A site made of glycine-rich loops, a modest hydrophobic patch and a few charged side chains poses an awkward chemical problem: a binder must cover the nonpolar surface without leaving nearby polar groups stripped of water and unpaired. The target here, a DUF4332 domain-containing protein from Saprospirales, presented such a site.

The target sequence, possibly one domain of the protein, was: MPNNLPNDPRDLKVIEGIGPKTEEILKEHGISNWIELSKTDVEHLRAILRSKGAPFSILDPTTWPEQARLAANAEWERLKQYQDYLIGGRG

The starting design, a 64-residue minibinder, was: SEEDRELLEFIRANGEKFPPADTSKTTPRALFELRRMLRRMIDRISPEELKAAARRAAEARAKA

Here is the predicted structure of the unmutated complex.
Amino acid sequence: MPNNLPNDPRDLKVIEGIGPKTEEILKEHGISNWIELSKTDVEHLRAILRSKGAPFSILDPTTWPEQARLAANAEWERLKQYQDYLIGGRG
Amino acid sequence: SEEDRELLEFIRANGEKFPPADTSKTTPRALFELRRMLRRMIDRISPEELKAAARRAAEARAKA
């Protein structure tokens, strides 16, 4: 029963691929909420992750800005559809 | 590829922390699943264990 919608725009963990440790790293680099992440270039995210070394450098931030944009716009159904596509349909 | 090799070496160097994983397959689907497993490990283990895991992979690469 997914009836507890996210209400904390600083909780980056709603994004598929971001856990507690990665959230900390992004916040240390000035990326603290959904709007800021949605406007961050993928290459900048990749550079941040590479600065932390393995295993963070192996993570793939390609989809994180678009997921953050959906969260910032409260498009929760579309975000779940996108995440289902990422998990089940990417090759 | 070099990126895929780094992923596989990291998982192999830390095999006791993973469920048994088949690293012999290199299809795009198999590599995607290994990356998902790595992400789950990052989220589950302590910062100390994460540093140890990174050190084990670096030592294996340096001494191989």

All structures and outcomes here were predicted by a structural model, so they are plausible but untested by experiment.

At the start, the binder's L7 and F10 (helix 1), L38 and I42 (helix 2) and L50 (helix 3) together covered the target's hydrophobic patch of P55, F56, I58 and L59. Helix 2 also reached the target's stretch from E16 to K21, and I87 near its C-terminus. Each candidate carried one replacement in the binder and was compared with the parent, the best design up to that point.

With E3T in helix 1, the binder's hold on the target was predicted to tighten. The glutamate had made no lasting contact, whereas threonine grazed target S57 and I58. Elsewhere, binder E6 gained a salt bridge to target R50, and binder P28 met target G91, so the benefit may have been partly indirect. E3T was carried forward.

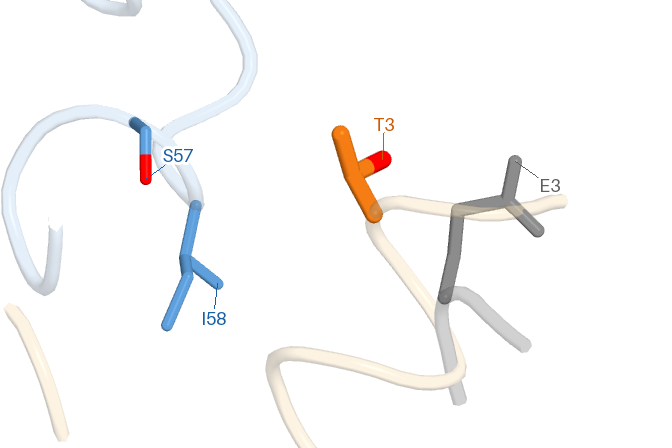
E3T beside target S57 and I58, with the old side chain in gray, the new one in orange and target residues in blue. Here and below, any dashes link polar atoms that lie close in one sampled model; the discussion ignores those that don't recur across predictions.

Modelled binding after R35L, in helix 2, was much weaker, and the parent stayed. Arginine had donated a hydrogen bond to the backbone of target I58. Leucine's side chain cannot do that, which may be why this candidate could not be placed reliably on the target.

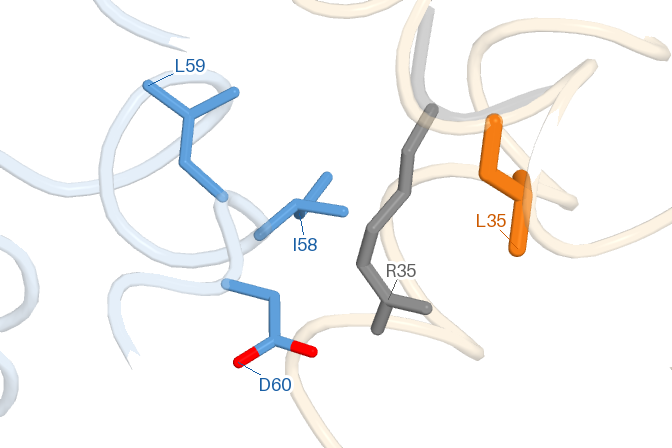
R35L laid onto the parent's pose, with target I58, L59 and D60.

The prediction for R39V, in helix 2, was stronger binding. The arginine had paired with target E16 in the starting design, but in the parent it only rested against target G17, as valine now did. Binder F32 gained contact with target E16, and binder D43 a hydrogen bond to the backbone of target K21, while contacts with target A54, I87 and G91 lapsed. A compact side chain perhaps let the helix settle better against the glycine-rich loop. R39V joined the parent.

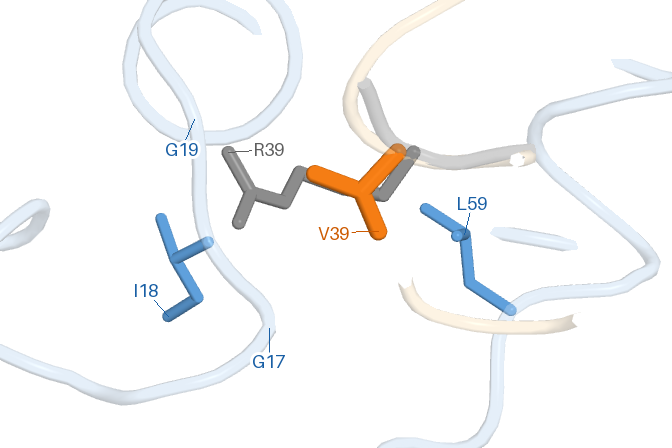
R39V with target G17, I18, G19 and L59.

Applied to this parent, E6H in helix 1 was predicted to be detrimental to binding, and it was dropped. Glutamate and histidine both lay against target I58, so the contacts did not explain the difference. Losing a negative charge near target R50 was one possible cause.

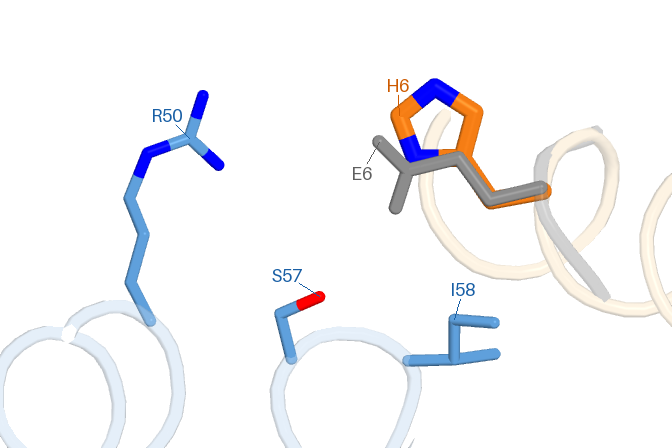
E6H with target R50, S57 and I58.

With P28N in helix 2, the binder's hold was expected to loosen greatly. Proline had sat against target G89, while the asparagine candidate had no dependable bound arrangement. Proline's ring restricts the backbone and may have set the start of the helix against the target's tail. P28 stayed.

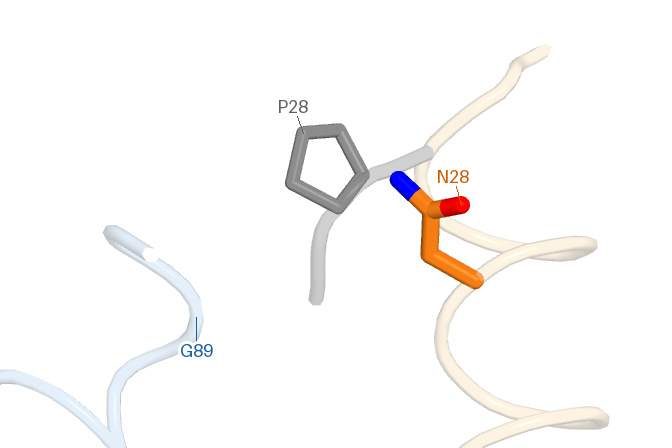
P28N laid onto the parent's pose, with target G89.

Computed binding after R35M was far weaker, and the replacement was discarded. Methionine is long and flexible like arginine, but its side chain cannot supply the hydrogen bond to target I58. As with leucine, no trustworthy complex emerged, suggesting that reach alone was not enough.

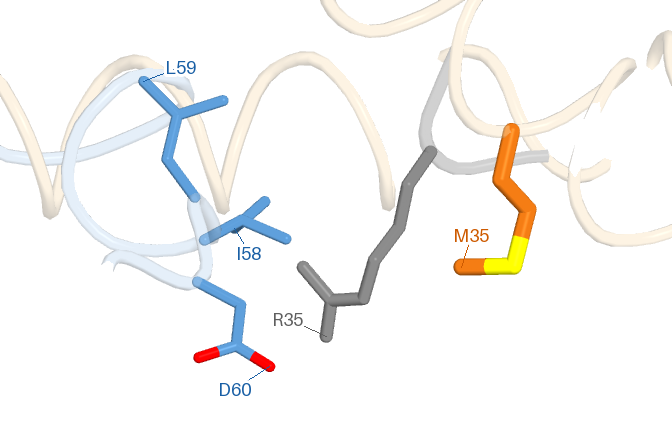
R35M laid onto the parent's pose, with target I58, L59 and D60.

In the prediction, D43Y in helix 2 made binding weaker. Aspartate had fitted against target G19 and P20 and hydrogen-bonded to the backbone of target K21. Tyrosine kept only the P20 contact. A short carboxylate suits the exposed backbone amides at the start of a helix, and its loss apparently outweighed new contacts elsewhere with target A54, P55 and I87. D43 was retained.

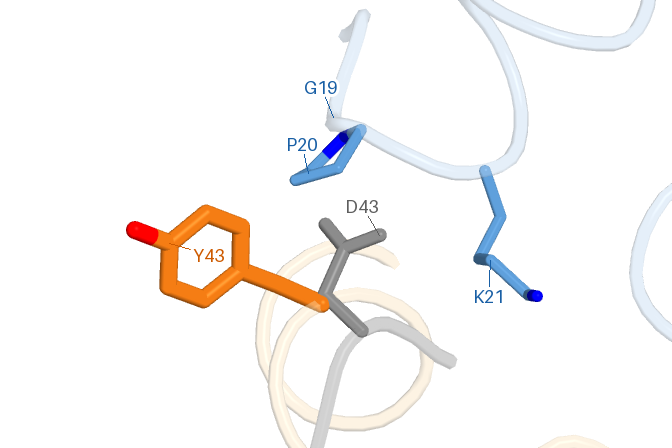
D43Y with target G19, P20 and K21.

Applied to helix 2, R29T was predicted to be neutral for binding. Arginine had only brushed target G88 and G89, and threonine formed a hydrogen bond to the G88 backbone. Such a bond may do little more than replace one with water. The parent was unchanged.

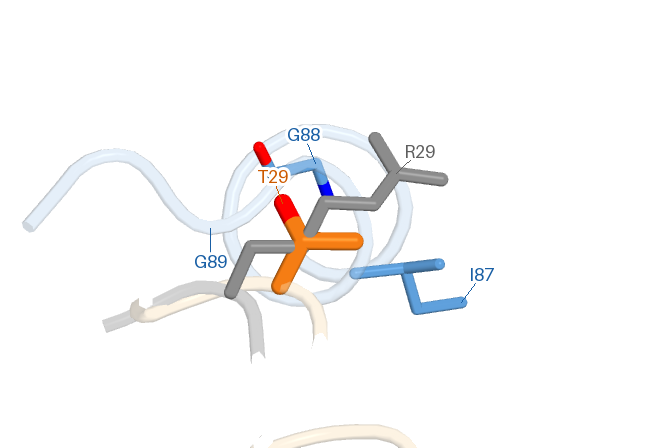
R29T with target I87, G88 and G89.

Provided G15P was present in the loop after helix 1, the modelled hold tightened. Neither residue touched the target consistently, so contacts offered no explanation. Exchanging the most flexible residue for the most constrained may have steadied the binder's own fold. G15P was carried forward.

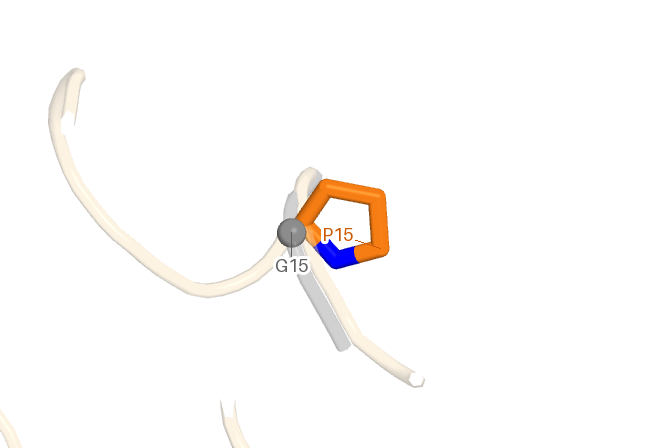
G15P, with no target residue near enough to be drawn.

Predicted binding after P28L was much weaker, and proline remained. In this parent it had only skimmed target R90 and G91, yet leucine left the binder's placement uncertain. With both a polar and a nonpolar replacement faring badly, proline's shape seemed to matter more than its hydrophobicity.

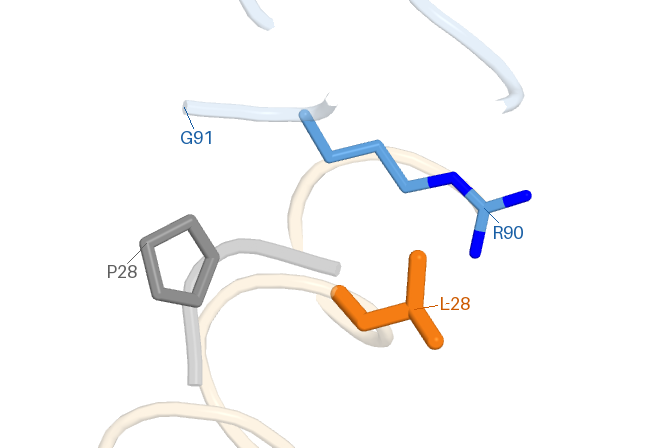
P28L laid onto the parent's pose, with target R90 and G91.

The prediction for I45N, in the loop after helix 2, was much stronger binding. Both residues hydrogen-bonded to target K21 through their own backbone. Binder P28 regained contact with target G89, and binder R35 lost one with target D60, but these shifts hardly accounted for so large a gain. Asparagine adopts turn conformations more readily than isoleucine and may have suited the loop better. I45N entered the parent.

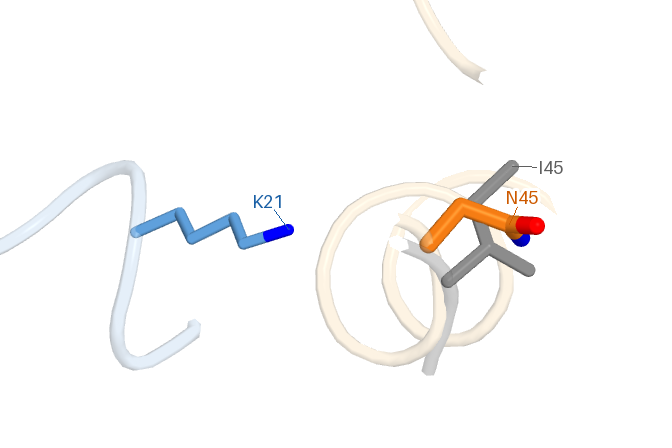
I45N with target K21.

Applied to the new parent, F32R in helix 2 was predicted to harm binding, and it was set aside. Phenylalanine had lain across target E16, L86 and I87. Arginine traded that for a hydrogen bond to the L86 backbone. Other binder residues picked up target A54, D60 and I87, but binder P28 lost target G89. A long, charged side chain may have been costly to accommodate beside the target's leucine and isoleucine.

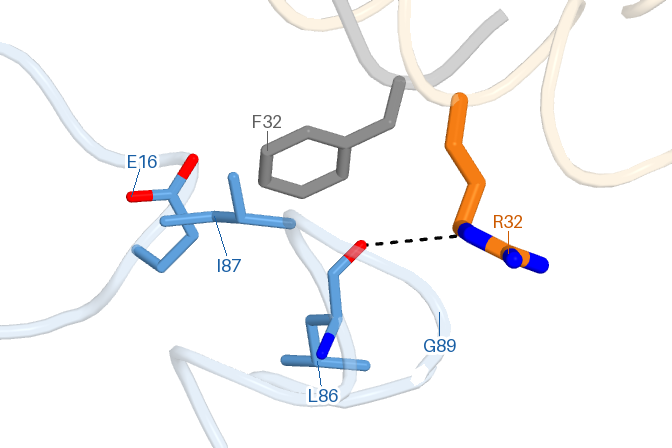
F32R with target E16, L86, I87 and G89.

With R35G, the computed hold loosened sharply, and the parent stood. Glycine removed the side chain that had bonded to the backbone of target I58, and no convincing bound position was found. Glycine can also destabilize a helix, but helix-friendly leucine and methionine had fared badly too, pointing to the missing guanidinium group as the shared cause.

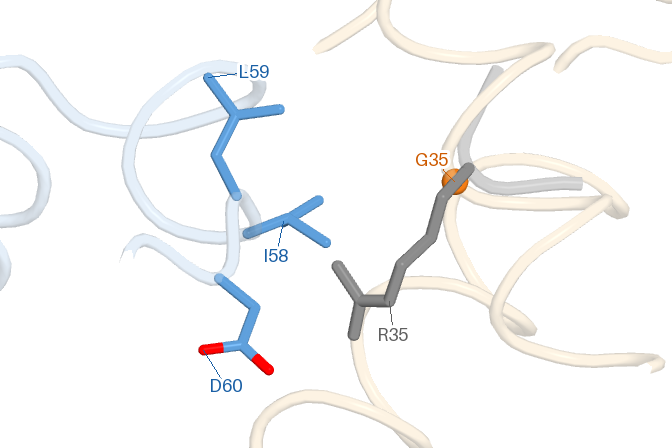
R35G laid onto the parent's pose, with target I58, L59 and D60.

Modelled binding after I42M, in helix 2, was far weaker. Isoleucine had nestled among target K21, P55, F56 and L59. Methionine kept the backbone hydrogen bond to K21 and touched the other three, but no longer packed against the lysine. Binder L38 gained target P55, while binder V39 and P28 lost target G17 and G89, respectively. Isoleucine's branched shape probably seated the helix better, and it was kept.

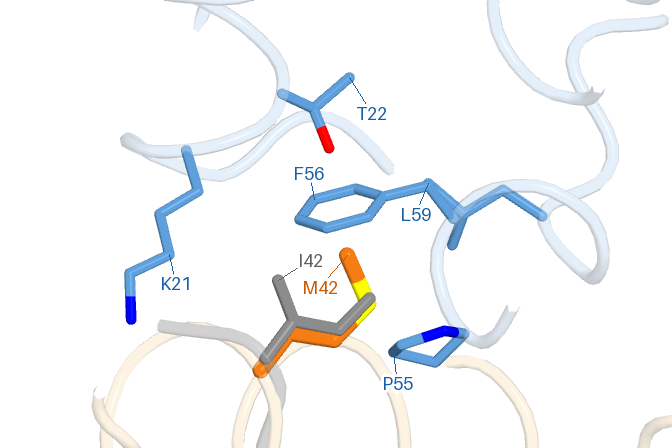
I42M with target K21, T22, P55, F56 and L59.

In the prediction, R29L left binding about the same, and it was not adopted. Arginine had lightly touched target I87, G88 and G89, and leucine grazed only I87. Together with the threonine result, this suggested a tolerant position at the rim.

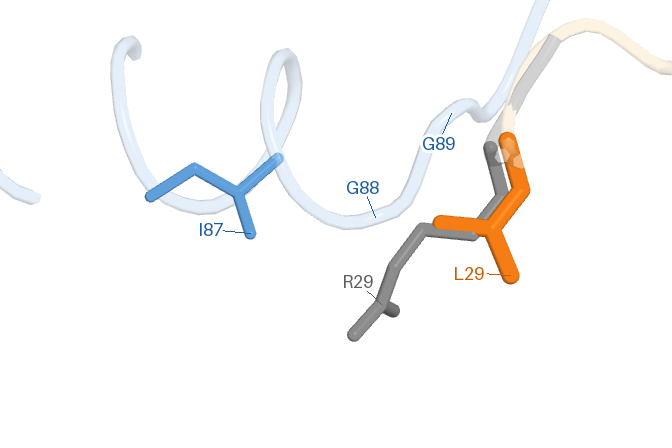
R29L with target I87, G88 and G89.

Applied to the same parent, F32A was predicted to be neutral for binding. The ring's packing against target E16, L86 and I87 gave way to faint contact with L86, I87 and G89, and binder R36 exchanged its salt bridge to target E16 for contact with target I87. The ring thus seemed dispensable, and the F32R penalty more likely came from adding arginine than from removing phenylalanine. The parent kept F32.

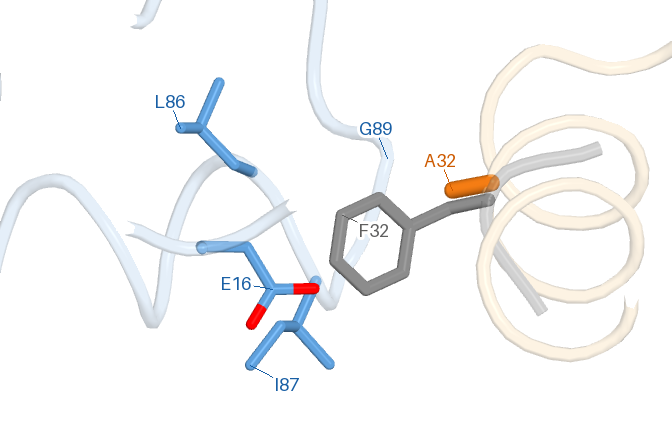
F32A with target E16, L86, I87 and G89.

The best design overall combined E3T, G15P, R39V and I45N. It had a confidently modelled interface and was predicted to bind far better than the start.

Its sequence was: SETDRELLEFIRANPEKFPPADTSKTTPRALFELRRMLVRMIDRNSPEELKAAARRAAEARAKA

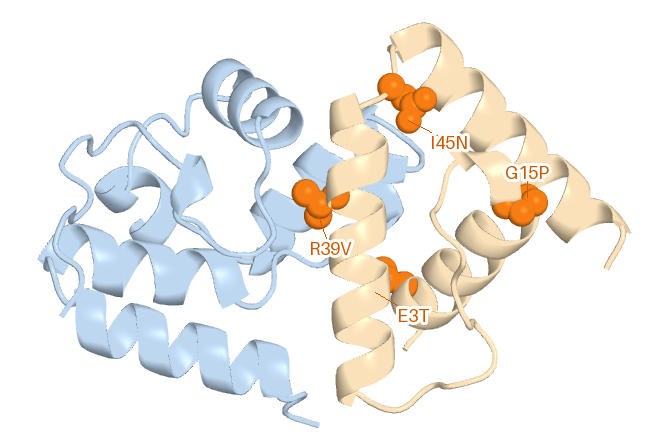
The whole final complex, with the target in pale blue, the binder in pale orange and side chains that differ from the start as orange spheres.

For this target, the predictions favored a hydrophobic core flanked by hydrogen bonds to the target's backbone. Binder E6, L7, F10 and L38 gathered around target I58, while binder I42 and L50 covered target P55 and F56, with branched isoleucine strongly preferred to methionine at 42. The polar anchors were binder R35, bonded to the backbone of target I58, and binder D43, bonded to that of target K21.

Around these, the predictions favored a binder with threonine at 3, compact valine at 39 against target G17, and residues likely to shape its own backbone: proline at 15 and 28 and asparagine at 45. Position 29 tolerated both replacements tried, and 32 accepted phenylalanine or alanine. The changes most worth avoiding were the loss of R35 or P28 and methionine at 42, followed by histidine at 6, arginine at 32 and tyrosine at 43.